Client: An exposed leucine sits midway along a helix of my target, a response regulator receiver from Pelagibacterium, with aspartates a turn away on either side. What suits that surface?

The target is: MLQRKDAPLILVVEDEPLVRLDITLAMVDAGFSVIEVPDAEQAIELLETRGSIGLVFTDVELAGELNGFDLARTVKERWPHIPVLVTSGRAAPRADIADSFIPKPYDPNAVISQARALAA

My starting nanobody is: EVQLVESGGGLVQPGRSLTLSCAASGFSVSTYVMGWYRQAPGKQRELVAAILGDETIYADSVKGRFTISRDNAKNSIYLQMNSLRPEDTALYYCAALDTDVEKQRPYWGQGTQVTVSS

The two are predicted to dock like this:
């Protein structure tokens, strides 16, 4: 099938460990490589030190000082070539800071489909 | 060759207990994220419990009733299921994920059926 030497690397940002593991396993099973972090601050540190991240998938409701909208804004400003997919359980205000939005609860297959489209 | 072999499923009455086992070969269970998933008919597969190092995580629906454990000498993980309910009826899968992000590859067992019925 496809050679995956350059499989897209997804940065998953989610503070709930069970949810983080579940989406990570689903994405890896679908052929992505995944780095997972629990908060926006660690996500920014990885983005600053690692040059191969092809998409950021983040929950809005994160522990720490920054939430997922703050992260999406930072990515748009500093790494505008990296698409950002955002999920939330709240009715978030519409902003032009994320490339796509998936409401919670989400189907992992919907996240996978969006990631394939955005990281292409 | 990596293999995961589940066993210990069966038919049990509500309120009873059952222990699932997953024997691994081709890697050390101490170096991977190990977990139990379940899939009931017509539903999506859901993560039930996971273990990484000394950390364990449980789905809310099973907290206090189920316990995941690891035996490095037998290269196996277990799921102790107490106070079983009809809604625990599902095909239970062992899963493993290499923690090395550069070589991530998921492994799945064949599944073992648990049926909780009066």
């Amino acid at each position: 099938m496809l050679q995956r030497k350059d499989a897209p690397l997804i940065l998953v940002v989610e503070d709930e460990p069970l949810v983080r593991l579940d989406i990570t396993l689903a994405m890896v099973d679908a052929g992505f490589s995944v780095i997972e972090v629990p908060d926006a601050e660690q996500a920014i540190e990885l983005l600053e030190t690692r040059g191969s991240i092809g998409l950021v998938f983040t929950d809005v409701e994160l522990a720490g000082e920054l939430n997922g909208f703050d992260l999406a804004r930072t990515v748009k400003e500093r790494w505008p070539h990296i698409p950002v997919l955002v999920t939330s359980g709240r009715a978030a205000p519409r902003a032009d800071i994320a490339d796509s939005f998936i409401p919670k609860p989400y189907d992992p297959n919907a996240v996978i489909s969006q990631a394939r489209a955005l990281a292409a | 060759e990596v293999q995961l072999v589940e066993s210990g499923g069966g038919l049990v009455q509500p309120g009873r207990s059952l222990t699932l086992s997953c024997a691994a070969s081709g890697f050390s269970v101490s170096t991977y994220v190990m977990g139990w998933y379940r899939q009931a008919p017509g539903k999506q597969r859901e993560l039930v419990a996971a273990i990484l190092g000394d950390e364990t995580i449980y789905a809310d629906s099973v907290k206090g009733r189920f316990t995941i454990s690891r035996d490095n000498a037998k290269n196996s993980i277990y799921l102790q299921m107490n106070s079983l309910r009809p809604e625990d009826t599902a095909l239970y899968y062992c899963a493993a994920l290499d923690t090395d992000v550069e070589k991530q590859r998921p492994y799945w067992g064949q599944g073992t059926q648990v049926t909780v019925s009066s």

Consultant: Every structure and outcome here is a computed prediction, not a measurement. Numbering is sequential along each chain, without an antibody scheme. That leucine is target Leu25. The nanobody's Tyr37 and Leu97 rest against it, and Tyr37 also hydrogen-bonds to target Asp22.

Client: Is binding worse or better with Tyr58→Leu, Leu97→Lys and Glu102→Asp in the nanobody? Leu97 covers target Leu25 and Val28, while Tyr58 and Glu102 graze target Leu18 and Arg50, respectively.

Consultant: Predicted to be worse, with no reliable pose. Putting lysine's charge against two hydrophobic side chains is the likeliest cause, though three things change together.

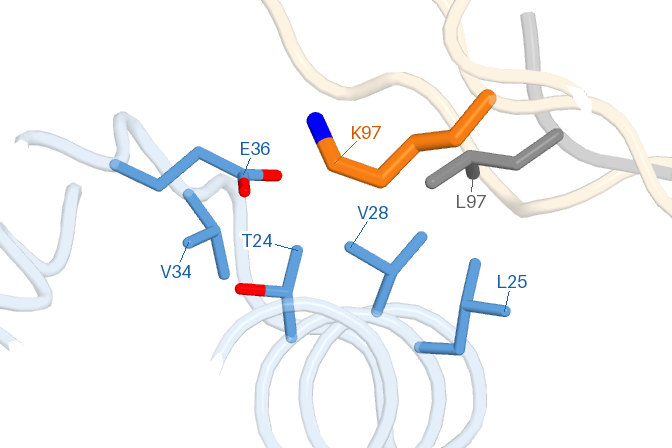
Leu97→Lys near target Leu25 and Val28, with the old side chain gray, the new orange and target residues blue. Dashes in these pictures mark polar contacts in a single prediction; a bond that most other predictions lack is treated as absent in the text.

Client: Ile57→Leu with Val101→Leu would impair recognition. True? Ile57 in CDR2 meets target Pro17 and Leu18, and Val101 in CDR3 meets target Ile35.

Consultant: Not true; predicted recognition improves greatly, making this the best design so far. Both leucines keep the same partners. Branching farther from the backbone may let them fit more comfortably.

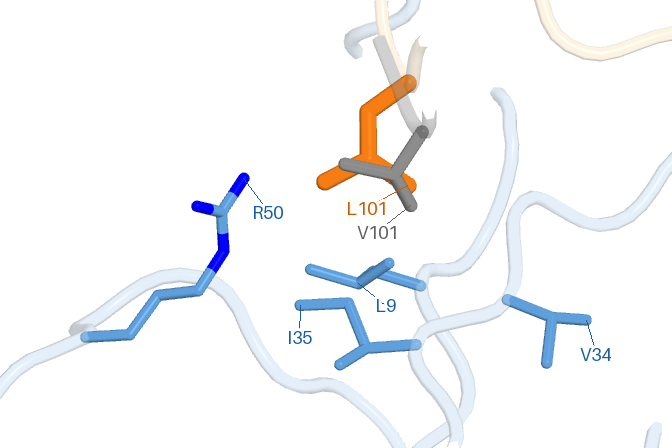
Val101→Leu near target Leu9, Val34 and Ile35.

Client: Building on that, Val33→Trp and Gln104→Tyr: good idea or bad? Val33 in CDR1 touches target Leu21. Gln104 in CDR3 lies against target Val28 and hydrogen-bonds to target Val34's backbone.

Consultant: Bad idea; predicted binding drops sharply. Trp33 spreads over target Leu18, Leu21, Asp22 and Leu25, and Tyr104 trades the backbone bond for one to target Glu36. The added bulk probably drives the accompanying shift in pose, which pulls binder Leu47 off the helix.

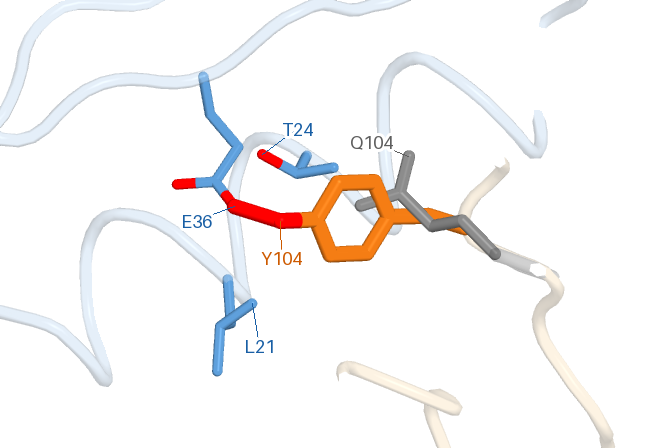
Gln104→Tyr near target Thr24 and Glu36, with the old binder laid onto the new pose.

Client: Should I expect Leu97→Phe and Leu101→Ile to boost binding? Leu97 sits on target Leu25 and Val28, Leu101 on target Ile35.

Consultant: No, expect a steep decline. No convincing complex emerges. The ring may crowd the helix, or isoleucine may fit the target's strand poorly.

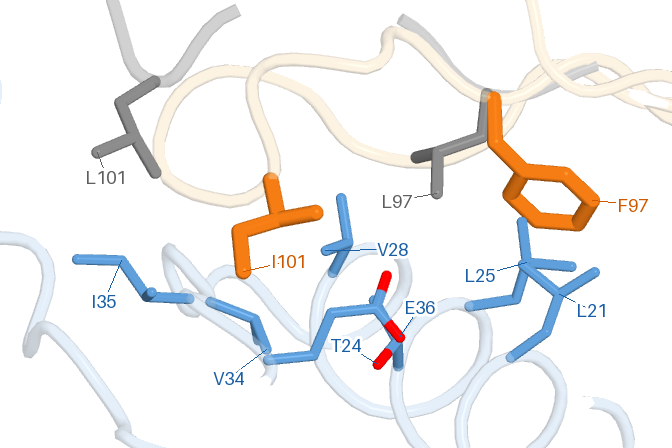
Leu97→Phe and Leu101→Ile, overlaid on the earlier pose, near target Leu25, Val28 and Ile35.

Client: Is binding worse or better with Ala50→Tyr and Pro106→Asp? Ala50 in CDR2 brushes target Leu21, and Pro106 in CDR3 rests on target Val28 and Asp29.

Consultant: Far worse in the prediction, with no dependable placement. Aspartate could repel target Asp29, and tyrosine may need more room than position 50 offers.

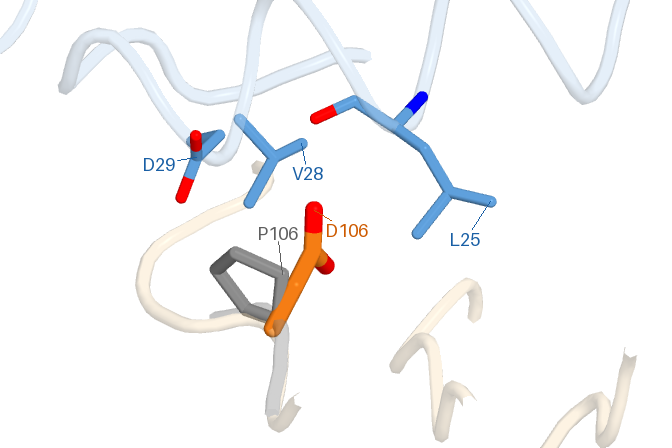
Pro106→Asp, overlaid on the earlier pose, near target Val28 and Asp29.

Client: Leu57→Val with Leu101→Val would impair recognition. True? Leu57 contacts target Pro17 and Leu18, and Leu101 target Ile35.

Consultant: True, modelled recognition suffers. The valines keep those partners, but presumably reach them less snugly with their shorter side chains.

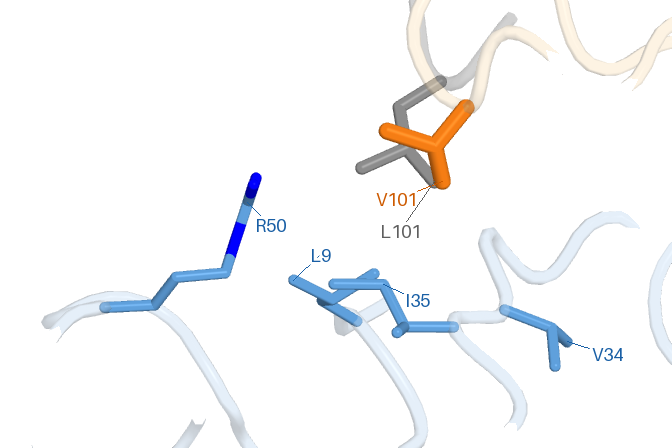
Leu101→Val near target Leu9 and Ile35.

Client: Leu101→Ile and Gln104→Asn: good idea or bad? Leu101 leans on target Ile35, while Gln104 touches target Val28 and bonds to target Val34's backbone.

Consultant: Bad idea; computed binding falls steeply, and the pose is uncertain. Asparagine keeps the amide but is one carbon shorter, perhaps too short for that bond.

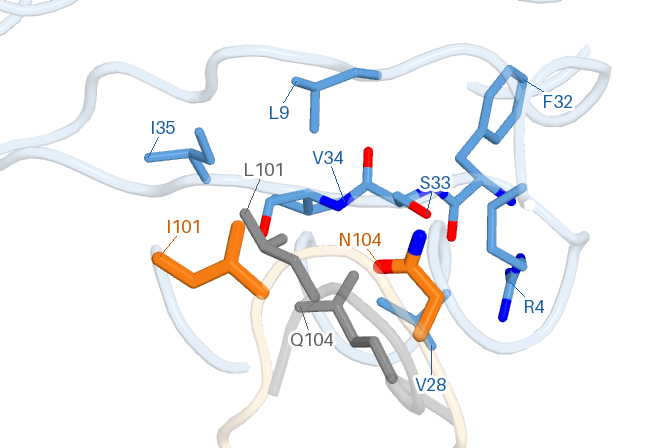
Leu101→Ile and Gln104→Asn, overlaid on the earlier pose, near target Val28, Val34 and Ile35.

Client: Should I expect a boost from Leu101→Ile with Glu102→Asp? Leu101 meets target Ile35; Glu102 has no steady partner.

Consultant: No, expect a decline. Ile101 touches target Leu9, Val34 and Ile35, and Asp102 skims target Arg50. These contacts don't explain the loss: more neighbours need not mean a better fit.

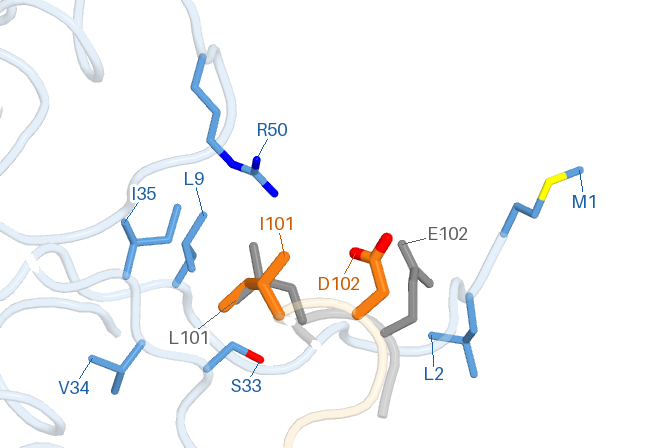
Leu101→Ile and Glu102→Asp near target Leu9, Ile35 and Arg50.

Client: Worse or better with Leu57→Val and Leu97→Ile? Leu57 covers target Pro17 and Leu18, Leu97 target Leu25 and Val28.

Consultant: Predicted binding is far worse, without a settled pose. Both replacements remain hydrophobic but branch next to the backbone, so shape probably matters as well as greasiness.

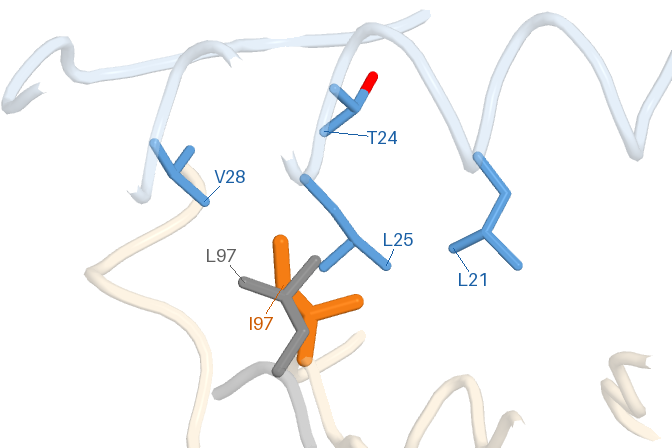
Leu97→Ile near target Leu25 and Val28.

Client: Ala50→Gly, Leu57→Tyr and Pro106→Asn would impair recognition. True? Ala50 grazes target Leu21, Leu57 meets target Pro17 and Leu18, and Pro106 target Val28 and Asp29.

Consultant: Not true; predicted recognition improves, and this becomes the best design so far. Tyr57 keeps the same partners, and Gly50 makes only glancing contact. Asn106 adds packing against target Leu25 and hydrogen-bonds to its backbone and to target Asp29. That wider grip plausibly helps, though no mutation is isolated.

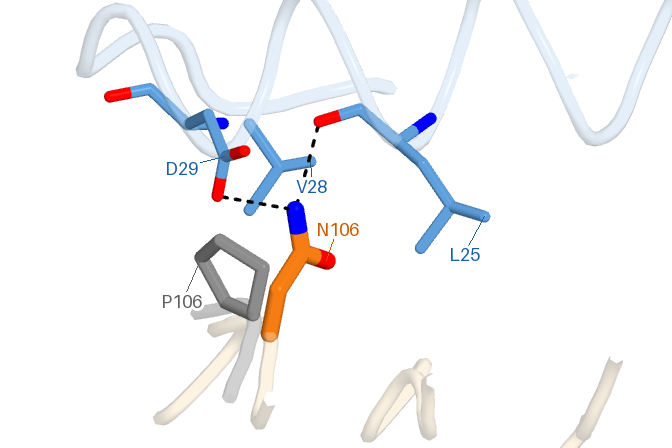
Pro106→Asn near target Leu25, Val28 and Asp29.

Client: From there, Gln104→Tyr and Arg105→Lys: good idea or bad? Gln104 holds target Val28 and the Val34 backbone; Arg105 only brushes target Val28.

Consultant: Bad idea; expected binding drops heavily, with no trustworthy pose. Lysine preserves the charge, so I suspect the loss of glutamine's backbone bond.

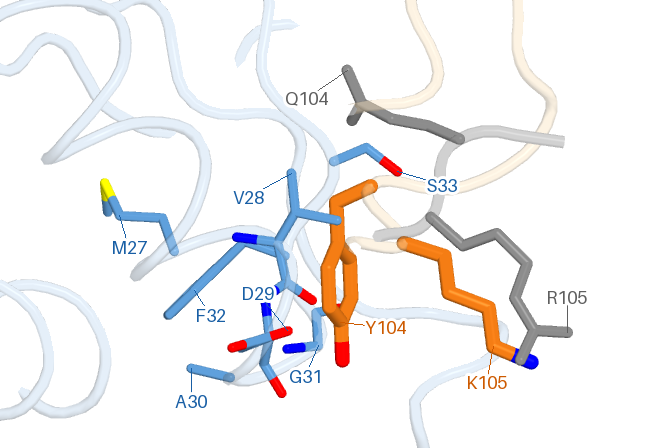
Gln104→Tyr and Arg105→Lys, overlaid on the earlier pose, near target Val28 and Phe32.

Client: Should Gln104→Phe with Asn106→Tyr boost binding? Gln104 bonds to target Val34, Asn106 to target Leu25 and Asp29.

Consultant: No, expect a large decline. The mutant finds no clear placement, probably because bulky rings replace two hydrogen-bonding amides.

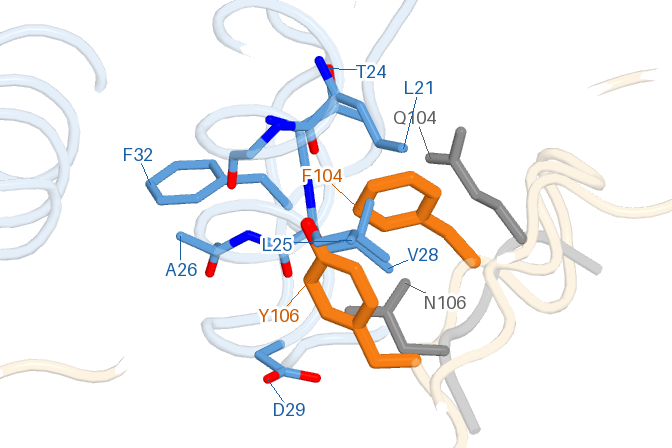
Gln104→Phe and Asn106→Tyr, overlaid on the earlier pose, near target Leu25, Val28 and Asp29.

Client: Worse or better with Tyr57→Ile and Asn106→Pro? Tyr57 lies on target Pro17 and Leu18; Asn106 spans target Leu25, Val28 and Asp29.

Consultant: Far worse, as modelled. Ile57 adds target Leu21, but Pro106 loses target Leu25 and both hydrogen bonds, and binder Trp108 leaves target Asp29. That end of the helix seems less securely held, and losing the tyrosine ring may also cost.

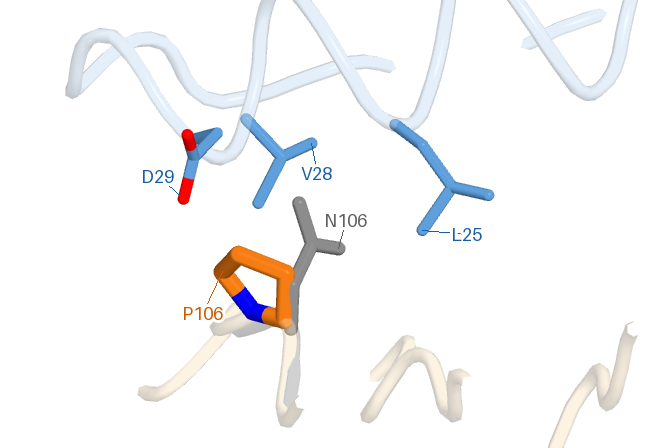
Asn106→Pro near target Leu25, Val28 and Asp29.

Client: Leu101→Tyr with Asn106→Tyr would impair recognition. True? Leu101 now touches target Leu9 and Ile35, and Asn106 bonds to target Leu25 and Asp29.

Consultant: True, predicted recognition is badly impaired. No credible pose forms; either ring may be too large for its site.

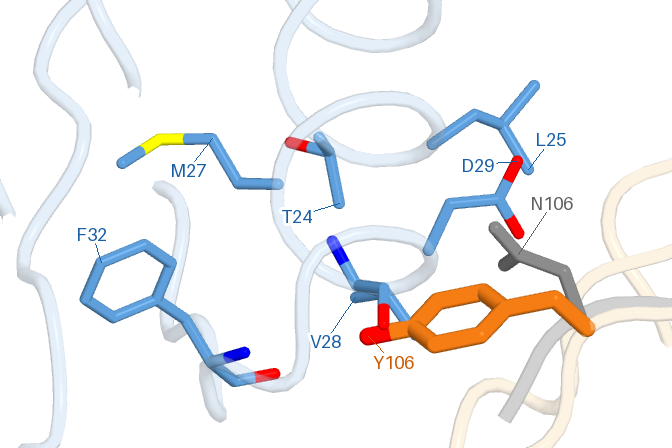
Asn106→Tyr, overlaid on the earlier pose, near target Leu25, Val28 and Asp29.

Client: Met34→Trp and Asn106→Val: good idea or bad? Met34 in CDR1 hardly reaches target Leu21, while Asn106 has those two bonds and touches target Val28.

Consultant: Good idea; predicted affinity rises, giving a new best design so far. Val106 covers target Leu25, Val28 and Asp29 without hydrogen bonds, suggesting that compact packing can replace them. Trp34 still only grazes target Leu21, though it could help indirectly.

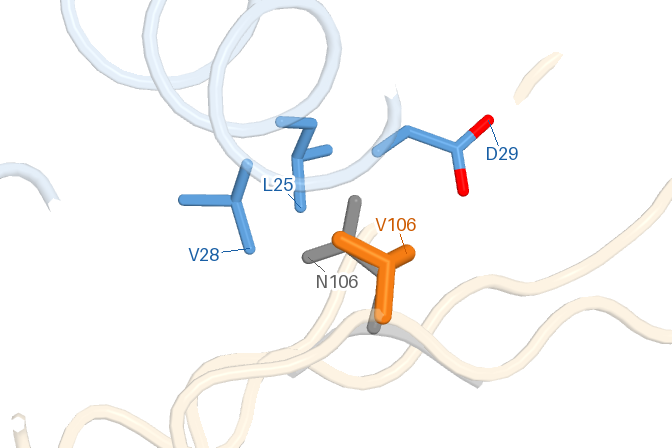
Asn106→Val near target Leu25, Val28 and Asp29.

Client: On that design, should Arg105→Ser and Val106→Pro boost binding? Arg105 skims target Arg4 and Val28; Val106 covers target Leu25, Val28 and Asp29.

Consultant: No, expect a decline. Ser105 brushes target Val28, Pro106 misses target Leu25, and binder Leu101 loses target Leu9. The thinner hydrophobic packing is a likely cause.

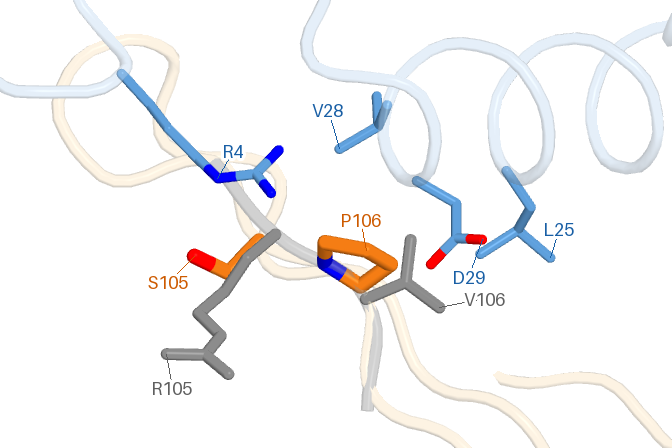
Arg105→Ser and Val106→Pro near target Arg4, Leu25 and Val28.

Client: Worse or better with Tyr57→Ile, Gln104→Asn and Val106→Pro? Tyr57 meets target Pro17 and Leu18, Gln104 bonds to target Arg4 and Val34, and Val106 covers target Leu25, Val28 and Asp29.

Consultant: Far worse by prediction, with the pose unresolved. The mutant plausibly loosens both ends of the helix and the neighbouring strand at once.

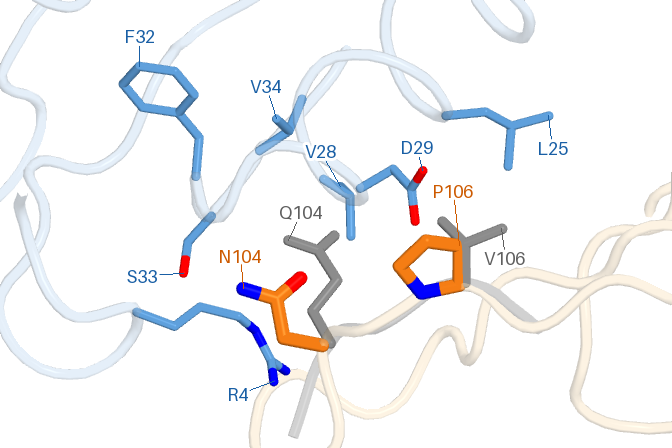
Gln104→Asn and Val106→Pro, overlaid on the earlier pose, near target Leu25, Val28 and Val34.

Client: Lys103→Pro with Gln104→Asn would impair recognition. True? Lys103 grazes target Arg4; Gln104 bonds to target Arg4 and Val34 and leans on target Val28.

Consultant: True, and severely, in the prediction. Pro103 still grazes target Arg4, but Asn104 makes neither bond, and binder Leu101 loses target Leu9 and Ile35. A shorter amide, a stiffer backbone or both may lift CDR3 from the strands.

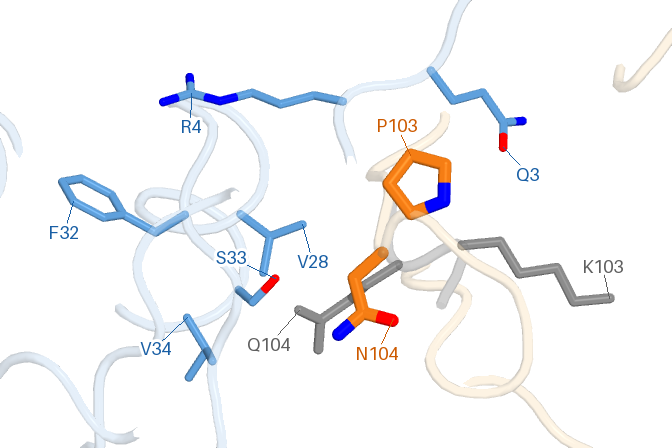
Lys103→Pro and Gln104→Asn near target Arg4, Val28 and Val34.

Client: Which design comes out best overall?

Consultant: The one carrying Met34→Trp, Ala50→Gly, Ile57→Tyr, Val101→Leu and Pro106→Val. It is predicted to bind far better than the start, with a confidently modelled interface.

Its sequence is: EVQLVESGGGLVQPGRSLTLSCAASGFSVSTYVWGWYRQAPGKQRELVAGILGDETYYADSVKGRFTISRDNAKNSIYLQMNSLRPEDTALYYCAALDTDLEKQRVYWGQGTQVTVSS

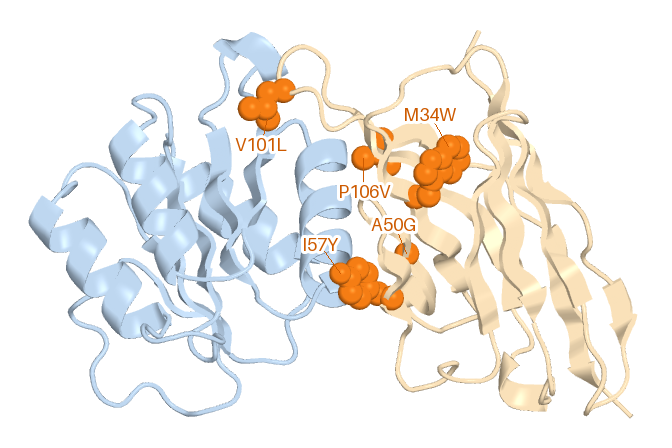
The final complex, with the target pale blue, the binder pale orange and side chains differing from the start as orange spheres.

Client: So what does this target want from a binder?

Consultant: The predictions favor a well-fitted hydrophobic cover for its helix. Binder Tyr57 lies over target Pro17 and Leu18, where leucine also serves. Binder Val33, Leu47 and Leu52 surround target Leu21, while binder Leu97 and a compact residue at 106, valine or asparagine, cover target Leu25 and Val28. On the strands, binder Leu101 reaches target Leu9 and Ile35.

They also favor hydrogen bonds around that patch: binder Gln104 to target Val34's backbone and Arg4, and binder Tyr37 and Trp108, both unvaried here, to target Asp22 and Asp29, respectively.

They disfavor replacing Gln104 or Leu97, putting valine or isoleucine at 57 or 101, adding rings at 33, 50 or 101, and using aspartate, proline or tyrosine at 106. Since every mutant combines mutations, each single-position preference remains an inference.